Client: The target is a CdiI immunity protein domain-containing protein from Pseudomonas: MKLTPELSILRSLLFTYSIENYDDPERERFIASKNINNETELADLFEKLTKPEFLSYKLEIQQWHIETLQHYLNTDENFNSVFYLLDTYFDDEITDHRQFMSVLLRCLQNYTTEATTSK

The starting nanobody, numbered sequentially, is: QVQLVESGGGLVQAGDSLRLSCAASGRTDSILAEGWFRQALGKEREFVAVISVVRGKTYYTDSVKGRFTISRDNAKNTVYLQMNSLKPEDTAVYYCARGVNPRRLKRGGTSPKIYWGQGTQVTVSS

Here is the predicted structure of the unmutated complex.
Amino acid sequence: MKLTPELSILRSLLFTYSIENYDDPERERFIASKNINNETELADLFEKLTKPEFLSYKLEIQQWHIETLQHYLNTDENFNSVFYLLDTYFDDEITDHRQFMSVLLRCLQNYTTEATTSK
Amino acid sequence: QVQLVESGGGLVQAGDSLRLSCAASGRTDSILAEGWFRQALGKEREFVAVISVVRGKTYYTDSVKGRFTISRDNAKNTVYLQMNSLKPEDTAVYYCARGVNPRRLKRGGTSPKIYWGQGTQVTVSS
């Protein structure tokens, strides 16, 4: 079955940051402690809270996320449909949606490389 | 449940200062922003100031910038609004509020994750 790029899977991946997620004060304070407009701090956030969920997916689904990000970042897509009504514990407004997604792509690519070499 | 109790309101002259306090009791999980709103007679409630619980960043409505300062005391679970150079236009009922993050709290409204105090009257005479 061929998986084509699809923005909605990114919204699902980012649900971990949502105020609609289950209550977890430690996770929520950690999310709020990071400046998500700083690339290093954003990557730290993804490492702790996105990486475990992403790596739990089957490999074809992992690749689907990476290909989705690659595809839309090669267009002028602004990702508004991903962030629309996604209420999060982020302390800051996201000032550049495309930069946010570029950091996510880099992180996901790194996670797949790490998982392959550590087996 | 969170209970919020405001204090420090009153009648003052233009140019005076007042300090409002808001003490919270009860469970505060998932509450990462604290703030102040005000409602003048015949007007809708408006955002005044908010502080991020974790990082301590502050945000103010334009009409109070440079005159009002929001702060918090973590040990007392209390948020303050220092109001300097008061004007008759600042006359209102002041409400403290708590919410999940600064961005959502600034929107206000009846969201189930926003908790409101009972209000305290501030009256500034000319």

Consultant: All structures and effects on binding here are computed, so they are presumably reasonable guesses rather than measurements.

Client: What happens with D29S, S30G and R103Y? In the binder's CDR1, D29 rests against target P25 and S30 hydrogen-bonds to target E28. In CDR3, R103 hydrogen-bonds to the target backbone at T88, F90 and D92 and touches E93.

Consultant: The combination is predicted to be beneficial and becomes the parent, the design to build on. S29 touches target D23 and P25 and hydrogen-bonds to E28, which G30 holds through its backbone. Y103 keeps only the E93 contact, while binder R55 gains a salt bridge to target D91. Smaller, uncharged CDR1 residues may suit this acidic patch, but no substitution can be credited individually.

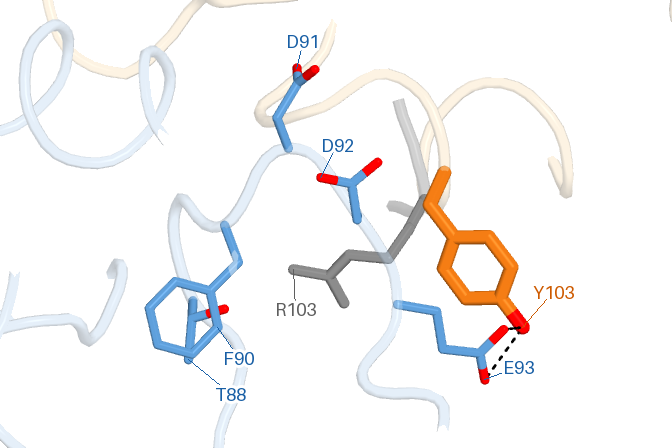
R103Y beside target T88 and F90 to E93, with the old side chain gray, the new one orange and the target blue. In every panel, a dashed line is a polar contact in that particular model; only those that persist from model to model count as bonds in the text.

Client: How about S52N, V53L and G56D in CDR2? S52 grazes target D91, V53 grazes target R29, and G56 has no consistent partner.

Consultant: This variant is predicted to be strongly deleterious, with no reliable placement on the target. Larger side chains might distort the loop, or the aspartate might be repelled by the acidic surface, but no contacts are available to settle it.

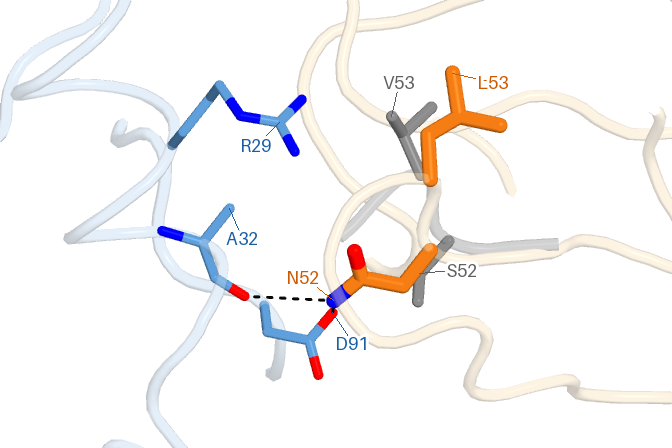
S52N and V53L with target R29, A32 and D91.

Client: And S52N with V100Y and K106L? S52 lightly touches target D91. In CDR3, V100 lies against target I19 and Y89, and K106 makes no lasting contact.

Consultant: Together they are computed to be unfavorable, so the parent stays. N52 hydrogen-bonds to target D91, Y100 adds contact with D87, and L106 remains unengaged. However, binder K57 loses its salt bridge to target D92, which may outweigh the gains.

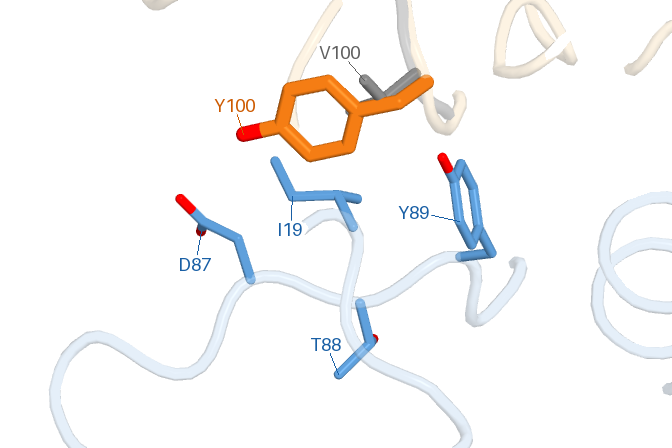
V100Y among target I19, D87, T88 and Y89.

Client: What about S52E, R55S and N101F? S52 brushes target D91. R55, in CDR2, lies along target S33 and N35 and forms salt bridges with D91 and D92. N101, in CDR3, hydrogen-bonds to the target's T88 backbone.

Consultant: The set is computed to be highly unfavorable and yields no trustworthy complex. Removing a positive charge and adding a negative one beside the target's aspartates probably hurts, and phenylalanine cannot make the asparagine's hydrogen bond.

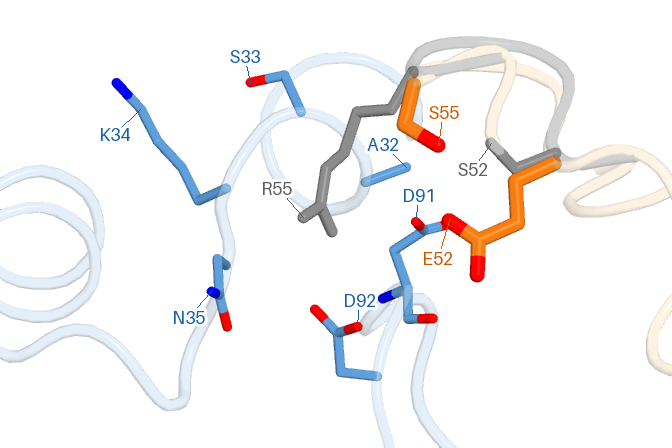
R55S and S52E overlaid on the parent's pose, near target A32 to N35, D91 and D92.

Client: Suppose the substitutions are S29G, G30L and K113F. S29 touches target D23 and P25, both S29 and G30 hydrogen-bond to target E28, and K113 in CDR3 just reaches target I19.

Consultant: That is predicted to be severely deleterious, and the binding position is uncertain. Leucine may not fit where glycine brings the backbone close to the target, and losing the lysine could weaken attraction to its acidic surface.

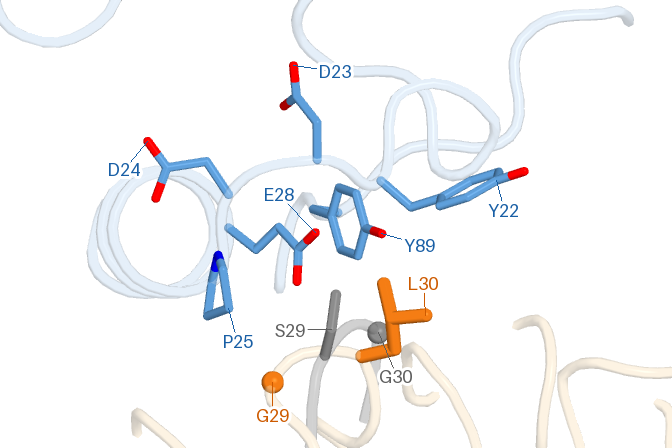
S29G and G30L near target Y22 to P25, E28 and Y89.

Client: How do R55Y, P102K and K113N fare? R55 pairs with target D91 and D92, P102 in CDR3 sits against D91, and K113 skims target I19.

Consultant: They are computed to be very unfavorable, with no dependable docking. Tyrosine cannot replace the arginine's salt bridges, and removing proline may loosen CDR3, though neither explanation is tested separately.

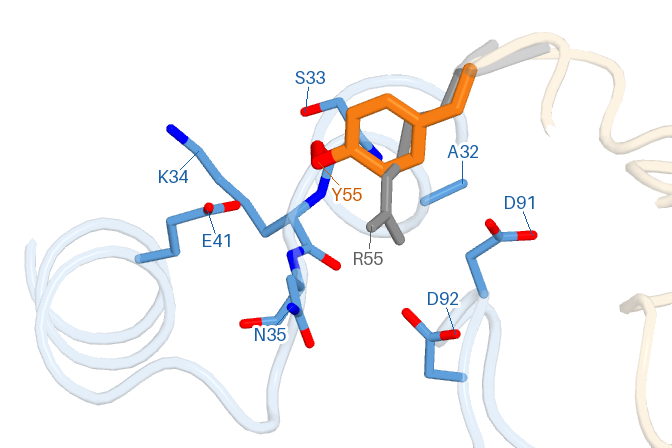
R55Y with target A32 to N35, E41, D91 and D92.

Client: What does V100Y do alone? The valine contacts target I19 and Y89.

Consultant: It is predicted to be strongly beneficial, and this variant becomes the parent. Y100 keeps those contacts and also touches and hydrogen-bonds to target D87. Binder S52 now hydrogen-bonds to target D91, while binder K113 gains a salt bridge to target D23 and a hydrogen bond to Y89.

Tyrosine seems to suit a partly hydrophobic site with an acidic edge, offering a ring for packing and a hydroxyl for the aspartate. Its earlier showing therefore points to a cost from S52N, K106L or both.

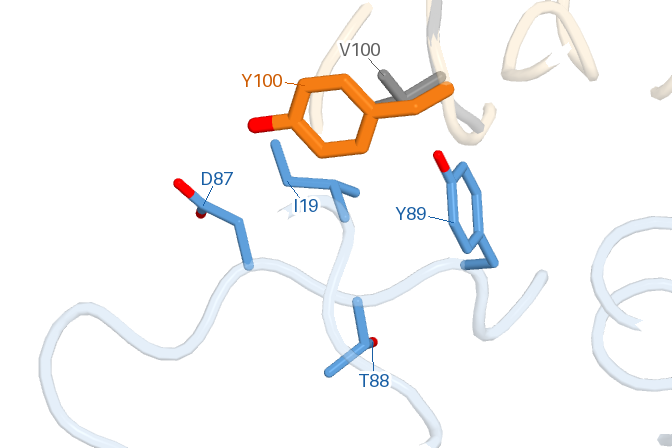
V100Y with target I19, D87, T88 and Y89.

Client: From that parent, what about S52K, R55Q and K113Y? S52 hydrogen-bonds to target D91, and R55 pairs with D91 and D92. K113 bonds to target D23, Y89 and the I19 backbone.

Consultant: The prediction is strongly deleterious, without a credible bound arrangement. Salt-bridging residues disappear at separate parts of the interface, and a lysine at 52 apparently cannot compensate.

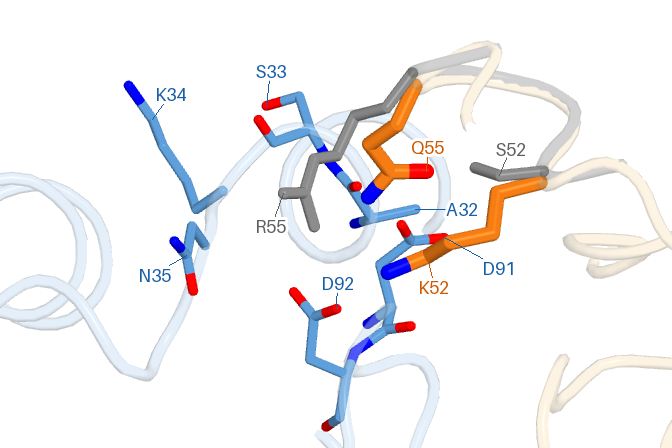
R55Q and S52K overlaid on the parent's pose, beside target A32 to N35, D91 and D92.

Client: And S29N by itself? The serine hydrogen-bonds to target E28.

Consultant: That substitution is predicted to be neutral, and the parent keeps serine. N29 only brushes target D23 and P25, and the bonds from binder positions 29 and 30 to target E28 both disappear. This suggests they contribute little.

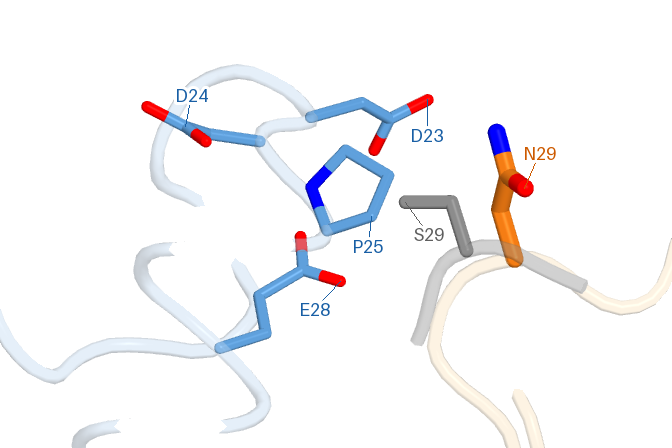
S29N beside target D23, D24, P25 and E28.

Client: What comes of S29P, G30Y and R55Y? S29 and G30 hydrogen-bond to target E28, and R55 makes salt bridges to target D91 and D92.

Consultant: This variant is computed to be highly unfavorable and cannot be placed with confidence. Since the E28 bonds appear dispensable, likelier causes are the lost arginine or a CDR1 reshaped by proline and a bulky ring.

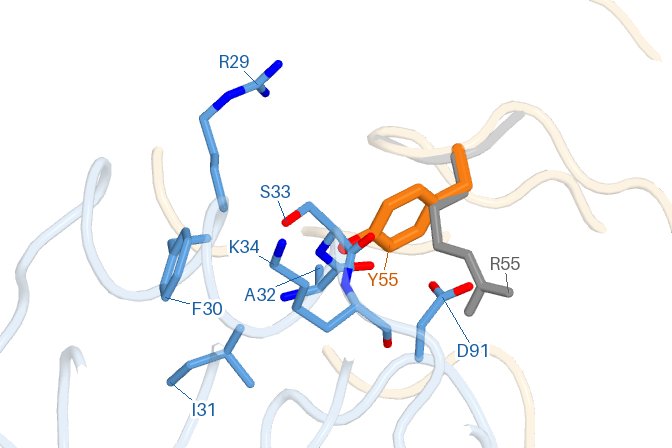
R55Y overlaid on the parent's pose, with target R29 to K34 and D91.

Client: How does N101H compare? The asparagine hydrogen-bonds to the target's T88 backbone.

Consultant: It is predicted to be strongly deleterious. H101 bonds to the target's F90 backbone instead, and binder S52 and P102 lose their contacts with target D91. CDR1 picks up contacts with target D23, P25 and A32, apparently without making up the loss. The larger ring may shift how the binder sits against the target loop.

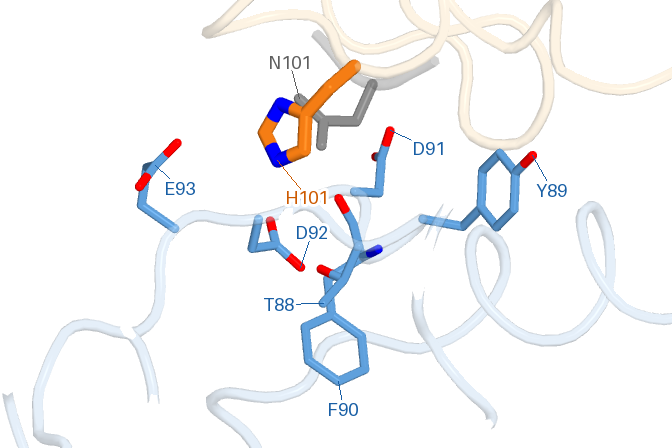
N101H beside the target loop from T88 to E93.

Client: What about S29N, R55E and K113Y? S29 bonds to target E28, R55 to target D91 and D92, and K113 to target I19, D23 and Y89.

Consultant: The result is computed to be very unfavorable, with no convincing pose. S29N alone is predicted to be neutral, so suspicion falls on the others. Glutamate at 55 would face like charges, and tyrosine at 113 cannot form a salt bridge.

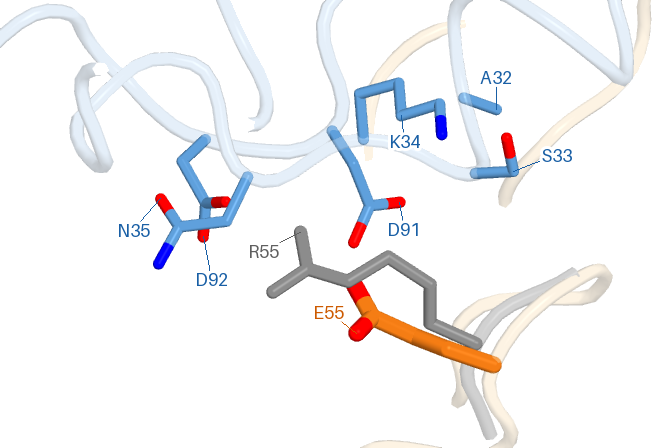
R55E overlaid on the parent's pose, near target A32 to N35, D91 and D92.

Client: Consider L32R, N101K and P102L. L32 in CDR1 nestles against target E28 and Y89, N101 bonds to the target's T88 backbone, and P102 touches target D91.

Consultant: These are predicted to be severely deleterious, leaving the complex poorly defined. Positive charge is apparently not enough, even against an acidic surface. Long side chains may fit badly here, and CDR3 also loses the proline's rigidity.

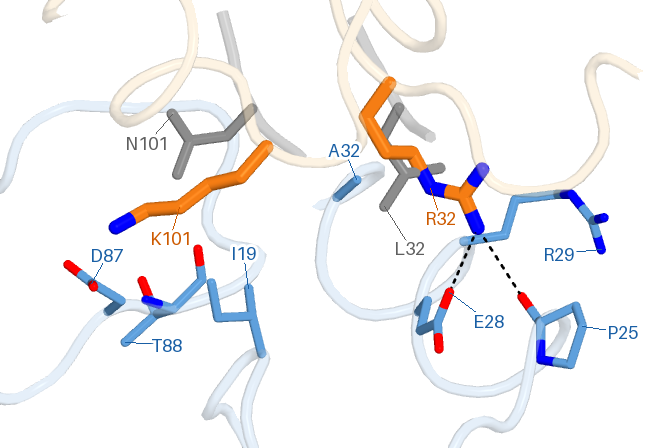
L32R and N101K with target I19, P25, E28, R29, A32, D87 and T88.

Client: And L32Y, V53D and K113N? L32 contacts target E28 and Y89, V53 grazes target R29, and K113 bonds to target I19, D23 and Y89.

Consultant: That combination is computed to be highly unfavorable. D53 gains a salt bridge to target R29, but Y32 has no stable contact and N113 merely rests against target I19. Binder Y100 also loses its hold on target D87. The new charge pair probably cannot repay those losses.

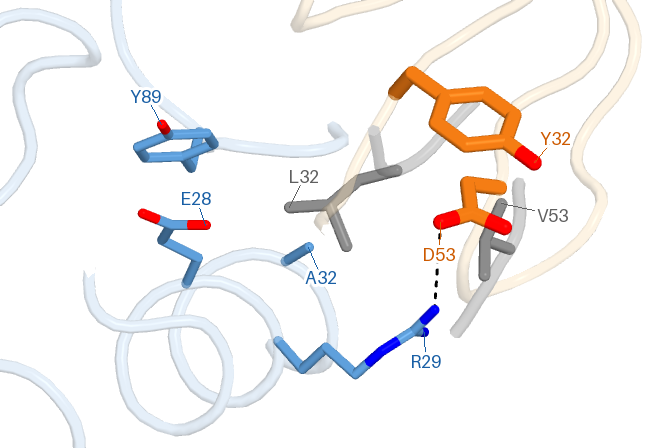
L32Y and V53D near target E28, R29, A32 and Y89.

Client: What does Y100L do? The tyrosine lies against target I19, D87 and Y89 and hydrogen-bonds to D87.

Consultant: Leucine is predicted to be strongly deleterious. It retains target I19 and Y89 but misses D87. Binder K113 loses its bonds to target I19, D23 and Y89, although binder N101 gains one to the target's F90 backbone. As with valine, hydrophobic contact alone seems insufficient, and tyrosine may also help position K113.

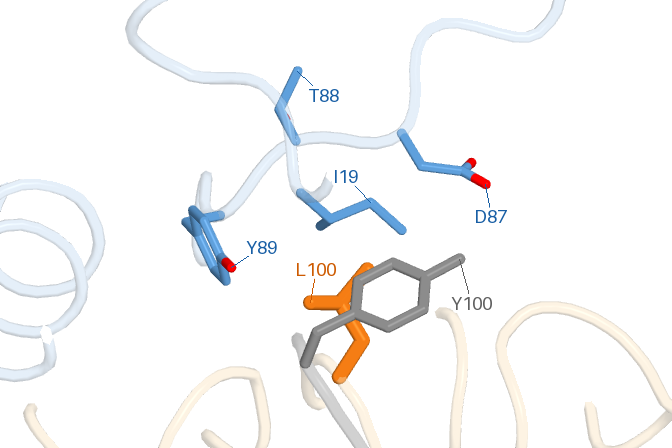
Y100L among target I19, D87, T88 and Y89.

Client: How about G30V, S52A and Y103L? G30's backbone bonds to target E28, S52 bonds to target D91, and Y103 touches target E93.

Consultant: The variant is computed to be unfavorable. V30 only grazes target D23, E28 and Y89, A52 cannot keep the hydrogen bond to D91, and L103 contacts D92 and E93. Binder S29 loses its bond to target E28, and binder K57 its salt bridge to target D92. A weaker polar grip on that aspartate-bearing loop may be the cost.

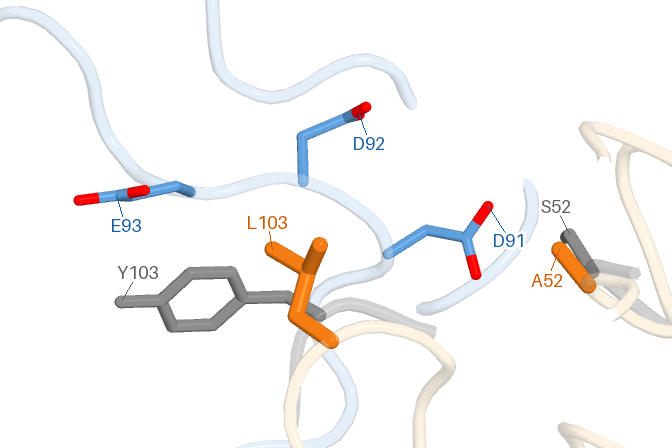
Y103L and S52A beside target D91, D92 and E93.

Client: What happens with L32I, Y100L and P102L? L32 touches target E28 and Y89, Y100 engages target I19, D87 and Y89, and P102 meets target D91.

Consultant: They are predicted to be strongly deleterious, with no reliable binding geometry. Y100L alone is already computed to be very costly, so this says little about the other substitutions.

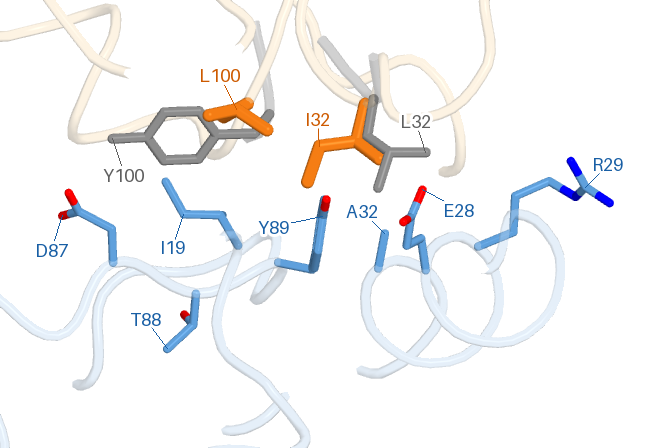
L32I and Y100L with target I19, E28, R29, A32 and D87 to Y89.

Client: Which design is best overall?

Consultant: The one carrying D29S, S30G, V100Y and R103Y. It is computed to be far more favorable than the start, with moderate confidence in its interface. Its sequence is: QVQLVESGGGLVQAGDSLRLSCAASGRTSGILAEGWFRQALGKEREFVAVISVVRGKTYYTDSVKGRFTISRDNAKNTVYLQMNSLKPEDTAVYYCARGYNPYRLKRGGTSPKIYWGQGTQVTVSS

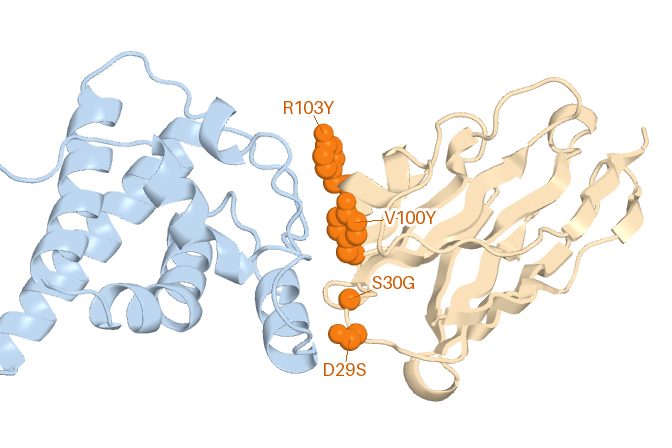
The whole final complex, with the target pale blue, the binder pale orange and side chains that differ from the start as orange spheres.

Client: So what does this target want from a binder?

Consultant: The predictions most clearly favor tyrosine at binder position 100, lying against target I19 and Y89 while bonding to D87, and asparagine at 101, bonding to the target's T88 backbone. Valine or leucine at 100 and histidine at 101 fare much worse.

They also appear to favor well-placed positive charges: binder R55 and K57 at target D91 and D92, and binder K113 at target D23. A small hydrogen-bonding serine at 52, leucine at 32 and proline at 102 support the modelled interface, and V54 lies against the target helix at R29, A32 and S33. This evidence is less direct, since none of these positions changes alone and 54 and 57 never change. Position 29 accepts serine or asparagine.

The predictions argue against dropping the salt bridges, adding acidic residues near the target's aspartates, or putting bulk at binder positions 30 and 52. An extra contact is of little use if it disturbs those that already hold the interface.